Replacements in a minibinder against ribosomal protein uL29

The target was the large ribosomal subunit protein uL29 from Myxococcales, possibly a single domain of it, and the starting design was a helical minibinder of 93 residues.

Target sequence: MESEMATAKELKELSADDLKQRAAELRETLFQDQLKRRTGSLDNPAERTQHRRDLARVLTVLTQKTKA

Starting design: AAREVLRAHRRVVDLLRRHGALPESAEPTLREFVRQIEERGAVSEEILLAVIEIKAQAGGRLPPSAQGEFQRLMDAFFDANPALEEELERRAA

The predicted pose of the binder on its target:
Amino acid sequence: MESEMATAKELKELSADDLKQRAAELRETLFQDQLKRRTGSLDNPAERTQHRRDLARVLTVLTQKTKA
Amino acid sequence: AAREVLRAHRRVVDLLRRHGALPESAEPTLREFVRQIEERGAVSEEILLAVIEIKAQAGGRLPPSAQGEFQRLMDAFFDANPALEEELERRAA
Repeated sequence: MESEMATAKELKELSADDLKQRAAELRETLFQDQLKRRTGSLDNPAERTQHRRDLARVLTVLTQKTKA
Repeated sequence: AAREVLRAHRRVVDLLRRHGALPESAEPTLREFVRQIEERGAVSEEILLAVIEIKAQAGGRLPPSAQGEFQRLMDAFFDANPALEEELERRAA
């Protein structure tokens, strides 16, 4: 399941398993962004920052759903 | 730029500590983030992502009344980090 843009409201509707999958996808994207930056293939620092922000939002909502 | 990153980082951490949201297991990683920036003026991607994960998860434990401030402080943290990372890399080349 992939979402290009998700609000906190939309993220709260996802299951904990879906949020974990989304976080894994974002971590993979960030890894690929780092590789592309080294080769000069990705030249958009705002995009990297947005992926980091998205990951943080997903993890915050995941924790809210699974409160320890 | 390094001072801006550390200021933004500390503001998030202070909020989380005031609410008891930070586990003690996170402290070594938070300390390493500060040490890398103070000593090198840069931070590894591995430590940066670990700090982001710690902050984001702890933020999920905050009461609703603190969520607005948490999000503002995280935004400032993100704004400071990419500028620092890219500027230092360009200057090192």

The binder laid its third and fourth helices against an arginine-rich, mostly helical surface. On helix 3, E45 and E53 formed salt bridges with target R52 and R27. L48 and I52 rested on target R52, while binder A56 lay against target A56 and L59 and made a backbone hydrogen bond to target T60. On helix 4, F78 covered target R52, R53 and A56, and P82 and E86 met target T49 and P45, respectively. Binder D75 and D79 paired with target R53, E85 with target R37, R48 and R52, and E89 with target R37.

All structures and effects described here were predicted by computation, and none was measured. Each variant was built on the incumbent, the best design up to that point, and compared with it. Replacements always refer to binder residues.

The variant with D75E and P82Q was predicted to bind more tightly. Both replacements were on helix 4. The longer glutamate kept the salt bridge to target R53, and glutamine reached target A46 as well as T49, which proline had already touched. Removing a proline may also have steadied the helix, although the contributions could not be separated. This variant became the incumbent.

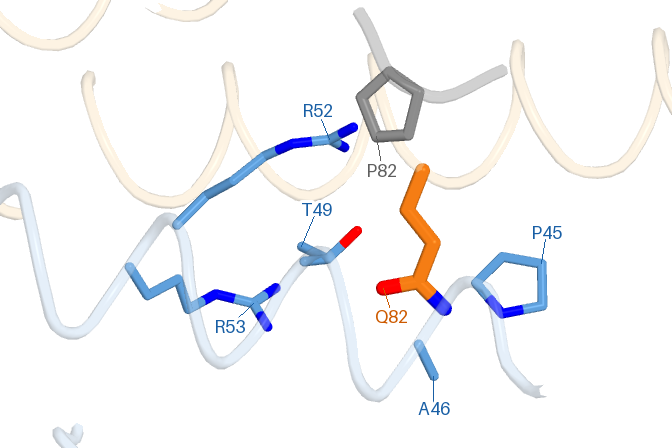
P82Q beside target P45, A46, T49, R52 and R53, with the old side chain gray, the new one orange and target residues blue. Here and below, any dashes link polar atoms that lie close in one sampled model; the text follows the consensus of the predictions, so the two can differ.

With F78K and E85G, computed binding went down sharply, and no reliable complex emerged. Lysine put a positive charge where the phenyl ring had lain against target R52 and R53, and glycine removed a salt bridge to target R52. Either could plausibly have upset docking on so basic a surface.

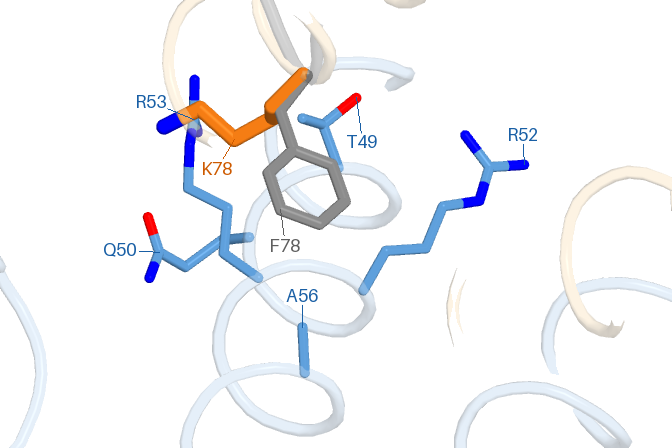
F78K laid onto the incumbent's pose, near target T49, R52, R53 and A56.

The combination of A56V, F78M and E89A was predicted to be strongly deleterious. Valine retained alanine's neighbors but lost the backbone hydrogen bond to target T60, perhaps because a branched side chain held the helices apart. M78 no longer reached target A56, and A89 gave up the salt bridge to target R37. Binder E85 picked up that arginine and binder G60 gained a backbone hydrogen bond to target K67, apparently without making up the losses.

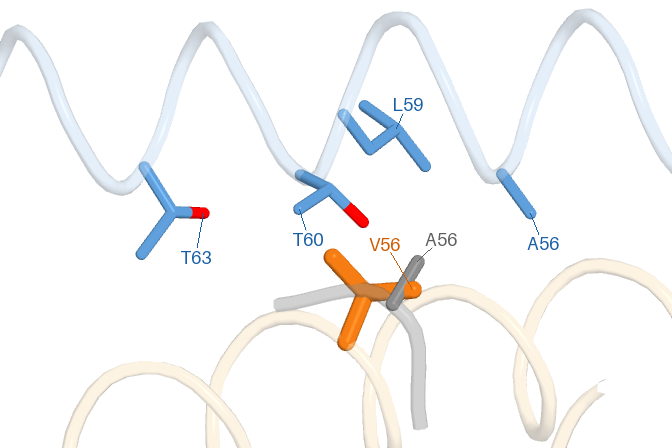
A56V among target A56, L59, T60 and T63.

Predicted affinity decreased greatly with E75H, Q82R and E89A, and the binder docked differently. The salt bridges from positions 75 and 89 to target R53 and R37 disappeared, and R82 paired with target E28, away from the glutamine's site at target A46 and T49. Losing two acids and adding an arginine probably made the original site less attractive.

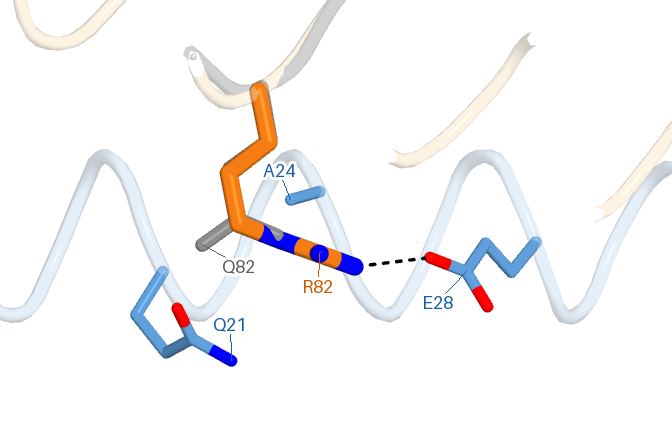
Q82R with the old binder laid onto the new pose, near target Q21, A24 and E28.

L49F, F78Q and E86D together had a large negative predicted effect, leaving the binder's placement uncertain. L49 had only grazed target L30 and R52, and E86 had rested on target P45. A polar glutamine at 78 seemed a poor substitute for a ring lying on arginine stems and target A56, though the bulkier F49 or shorter D86 could also have contributed.

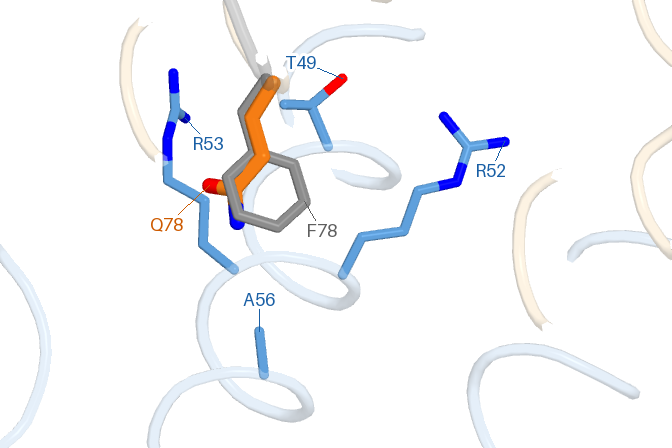
F78Q laid onto the incumbent's pose, with target T49, R52, R53 and A56.

A1P, E39R and P64A were predicted to be neutral as a set. These positions, at the N terminus, in helix 2 and in helix 4, had no persistent contact with the target before or after, which fitted the result. The incumbent stayed.

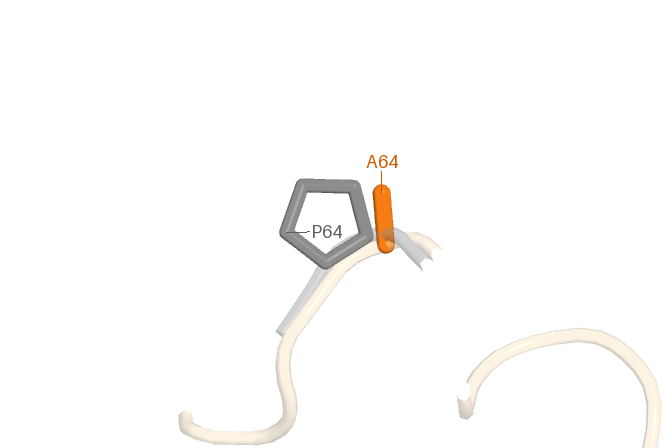
P64A, with no target residue close enough to be drawn.

The variant carrying E53D and E85I was predicted to bind far more weakly and had no dependable docking position. E53 had both paired with target R27 and leaned on target L59, and aspartate may have been too short to do the same. Isoleucine could not replace the charge that E85 had offered target R52.

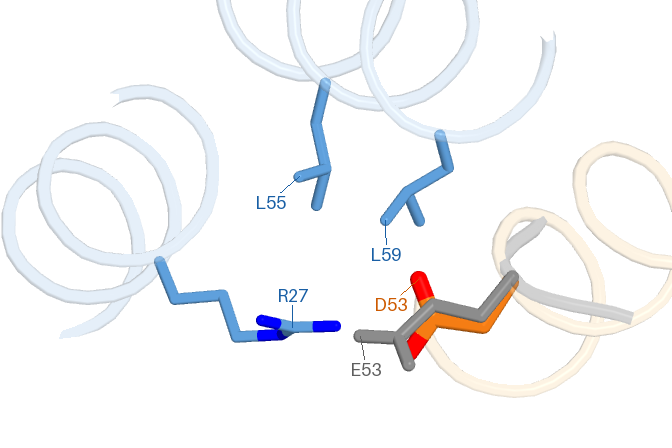
E53D laid onto the incumbent's pose, near target R27, L55 and L59.

L49V with F78L left computed binding about level. V49 remained at the fringe, brushing target L30 and L55. L78 kept only target R53 among the ring's partners, and binder A56 lost its packing on target L59, but binder E75 added packing on target R53 and a salt bridge to target R57. These gains may have offset the losses, showing that the ring was dispensable in this setting. The pair was not carried forward.

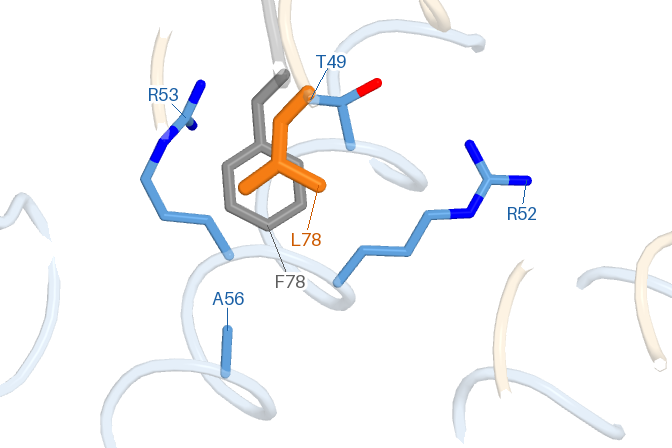
F78L beside target T49, R52, R53 and A56.

When G60P and R61E accompanied F78L, predicted affinity decreased. At the end of helix 3, proline turned glycine's glancing contacts into packing on target T60, T63 and Q64, with a backbone hydrogen bond to target K67, which E61 only skimmed. L78 again held just target R53, and binder A56 again lost target L59. This time E75 gained nothing in return, and proline may also have strained the backbone.

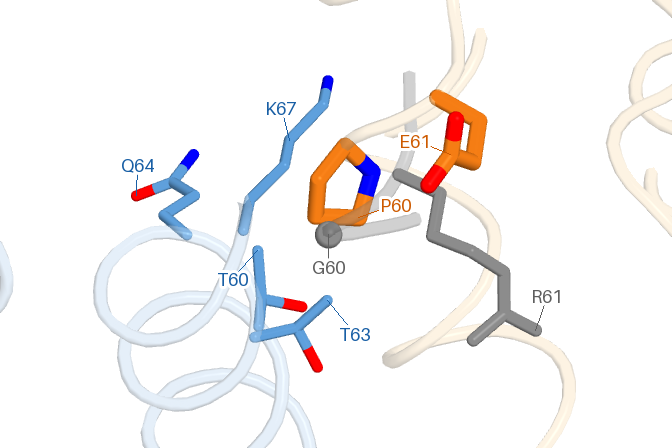
G60P and R61E next to target T60, T63, Q64 and K67.

G60A with R72Q was predicted to be deleterious. Alanine settled against target T60 and T63, while position 72 stayed clear of the target, so the contacts did not explain the decline. Both proline and alanine at 60 had now added packing in poorer variants, hinting that glycine's small size or backbone freedom suited this spot.

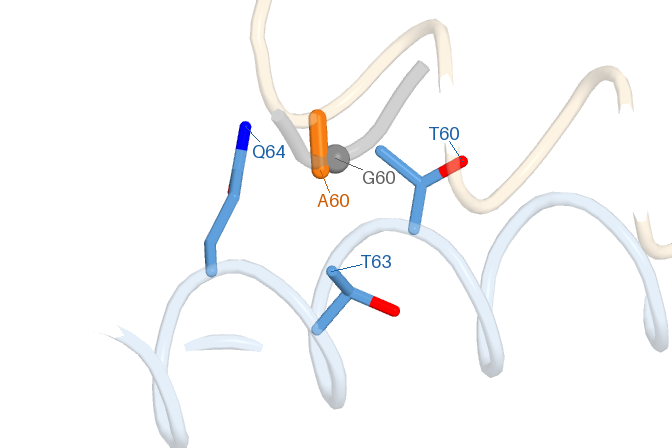
G60A facing target T60, T63 and Q64.

Computed binding went up with A1P, E45D and L73R. On helix 3, aspartate preserved the contact with target Q34 and the salt bridge to target R52 that glutamate had made in the incumbent, and added a bridge to target R37. Positions 1 and 73 made no lasting target contact in either form. The added bridge was the visible gain, but an indirect effect of the other replacements remained possible. All three were carried into the new incumbent.

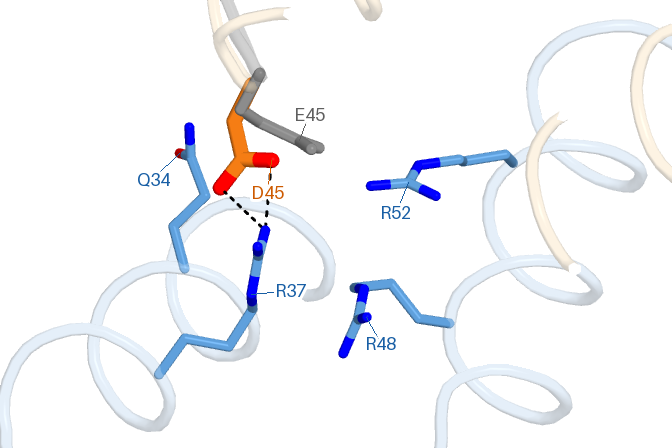
E45D among target Q34, R37, R48 and R52.

For D45S, E85G and E89N, the predicted effect was strongly negative. Serine offered a hydrogen bond to target R48 in place of salt bridges to target R37 and R52. Glycine abandoned the bridges that E85 made in this incumbent to target R48 and R52, and binder Q82 lost a contact with target P45. Position 89 was by now marginal with either side chain, so the likeliest cause was the loss of charge at 45 and 85.

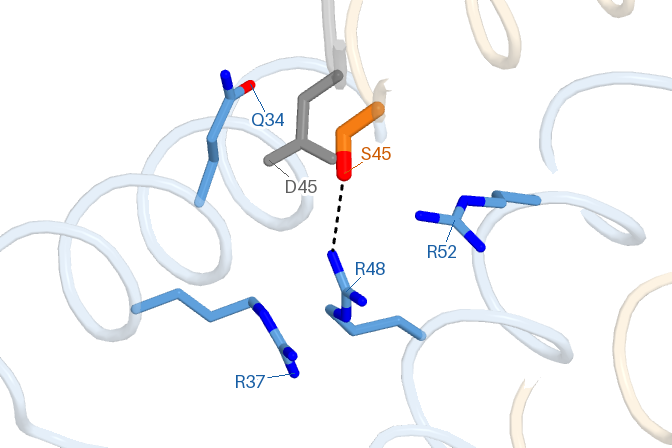
D45S with target Q34, R37, R48 and R52.

Predicted affinity was essentially unchanged by A21V, D45E and L49I. Loop position 21 stayed away from the target, and I49 was as peripheral as leucine. Binder I52 gained packing on target A56, while binder A56 lost target L59. The restored E45 kept target Q34 and R52 but dropped the bridge to target R37, which cast doubt on that bridge as the sole source of the earlier improvement. The incumbent was retained.

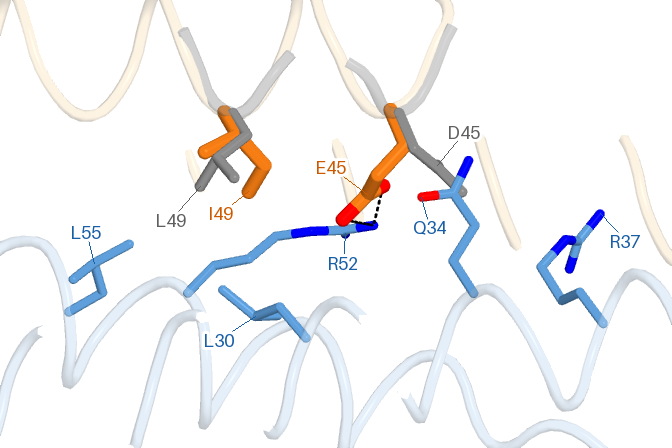
D45E and L49I near target L30, Q34, R37, R52 and L55.

I52P, E85Q and E86D were predicted to be highly deleterious, and no credible bound arrangement was found. Proline probably disrupted helix 3 where isoleucine had rested on target R52. Glutamine kept the shape of E85 but lacked its charge for target R48 and R52, and aspartate shortened the side chain that had met target P45.

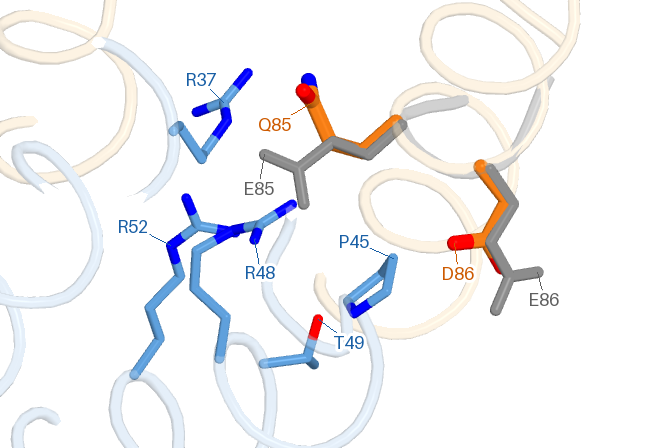
E85Q and E86D laid onto the incumbent's pose, with target R37, P45, R48, T49 and R52.

Computed binding fell steeply with I52W, F70Y and E85K, and the complex could not be placed with confidence. Tryptophan may have been too large for the space against target R52, and lysine brought a like charge toward target R48 and R52. F70 had made only faint contact with target T60, leaving the role of the added hydroxyl unclear.

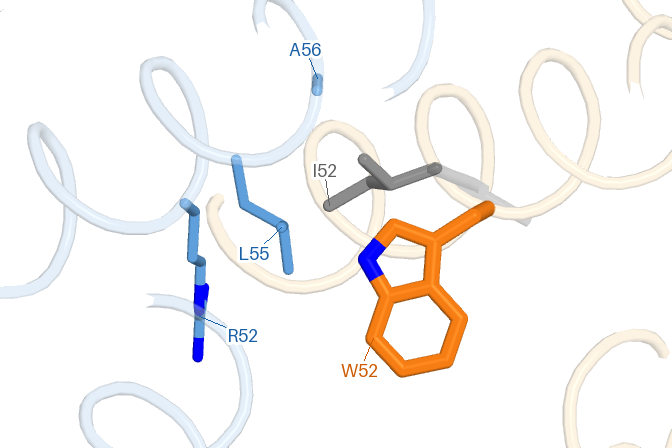
I52W beside target R52, L55 and A56.

The variant with D45N, F70Y and E75M was also predicted to bind much more weakly, without a trustworthy pose. It neutralized acids on both contacting helices, one that had paired with target R37 and R52 and one with target R53. That loss was a plausible cause, although F70Y had now appeared in two poor variants and could not be cleared.

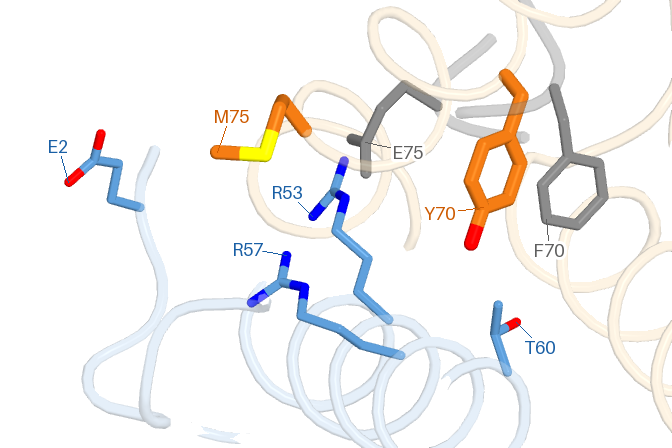
E75M and F70Y laid onto the incumbent's pose, with target E2, R53, R57 and T60.

Pairing E53R with F78I produced a large decrease in predicted affinity and left the docking unresolved. Arginine at 53 would be expected to repel target R27, the glutamate's former partner. Isoleucine, branched close to the backbone, may also have fitted against target R52, R53 and A56 less well than phenylalanine or leucine.

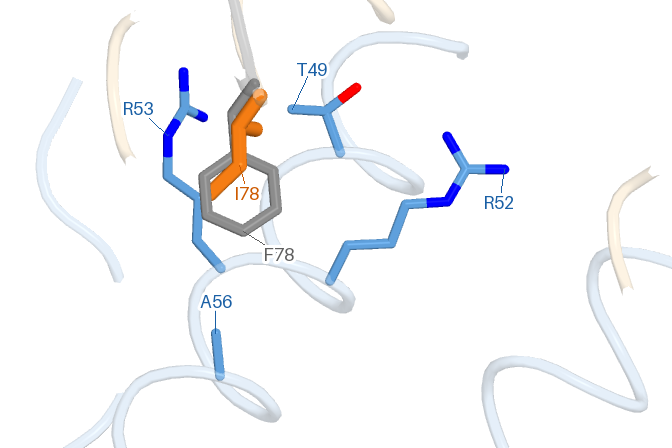
F78I laid onto the incumbent's pose, near target T49, R52, R53 and A56.

E39R with Q67M had a strongly negative predicted effect, again with no convincing complex. The contacts gave little explanation: E39 had been off the interface, and Q67 had only brushed target T60 and Q64. E39R had also been part of a neutral variant of the previous incumbent, so its effect may have depended on context.

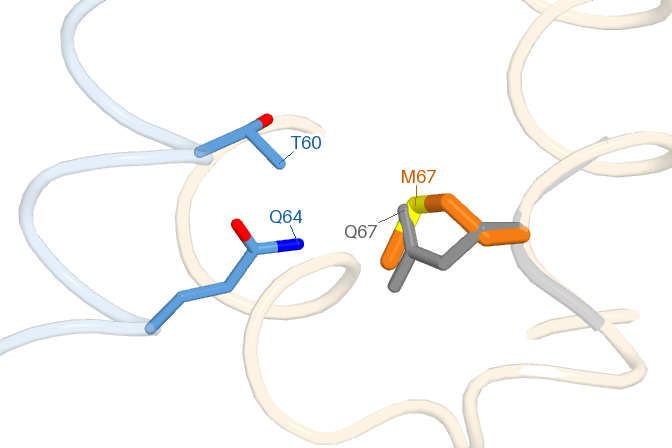
Q67M laid onto the incumbent's pose, beside target T60 and Q64.

Q67M with D79E was predicted to be neutral. Methionine skimmed target T60 and Q64 much as glutamine had, suggesting that it did not by itself account for the preceding decline. At 79, the salt bridge to target R53 faded to a slight contact, perhaps tolerated because binder E75 also served that arginine. The incumbent stayed.

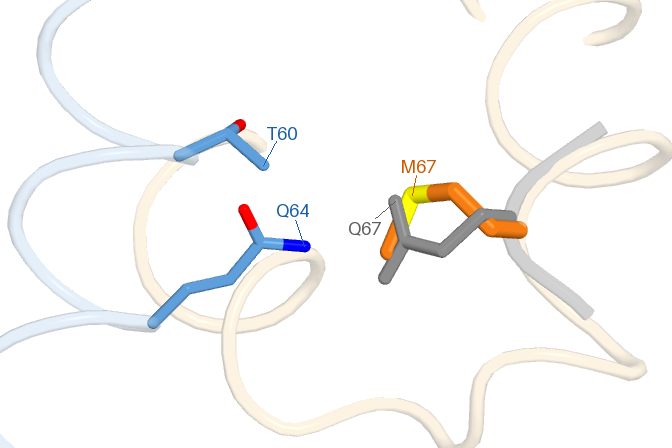
Q67M next to target T60 and Q64.

The best design overall carried D75E and P82Q together with A1P, E45D and L73R. It was predicted to bind more tightly than the starting design, with a confidently modelled interface.

Final design: PAREVLRAHRRVVDLLRRHGALPESAEPTLREFVRQIEERGAVSDEILLAVIEIKAQAGGRLPPSAQGEFQRRMEAFFDANQALEEELERRAA

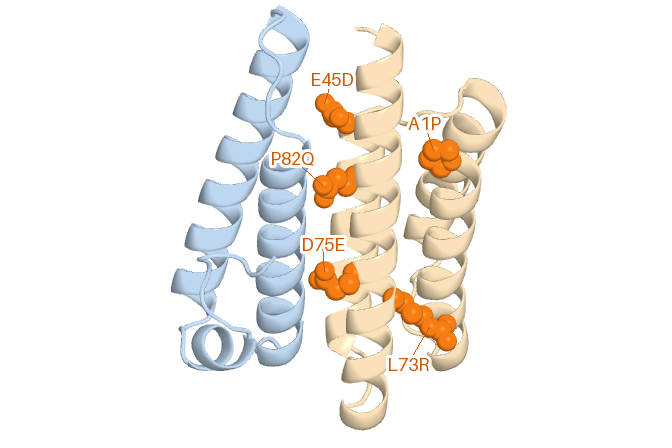
The whole final complex, with the target pale blue, the binder pale orange and side chains that differ from the start shown as orange spheres.

Taken together, the predictions favored an acidic binder face matched to the target's arginines: aspartate or glutamate at 45 for target R52, glutamate at 53 for target R27, glutamate at 75 with an acid at 79 for target R53, and glutamate at 85 for target R48 and R52. Every variant that removed the acid at 45, 53, 75 or 85 was predicted to be much worse, though each also carried other replacements.

Among those charges, the predictions favored hydrophobic side chains of the right size: L48 and I52 on target R52, a small alanine at 56 against target A56, L59 and T60, and phenylalanine at 78, where leucine was tolerated in one setting. Glutamine at 82 and glutamate at 86 covered the patch around target P45, A46 and T49. The changes to avoid, on this evidence, were positive charges facing the arginines, polar residues at 78, proline or tryptophan at 52, and added bulk at 56 or 60, where a closer touch did not translate into better predicted binding.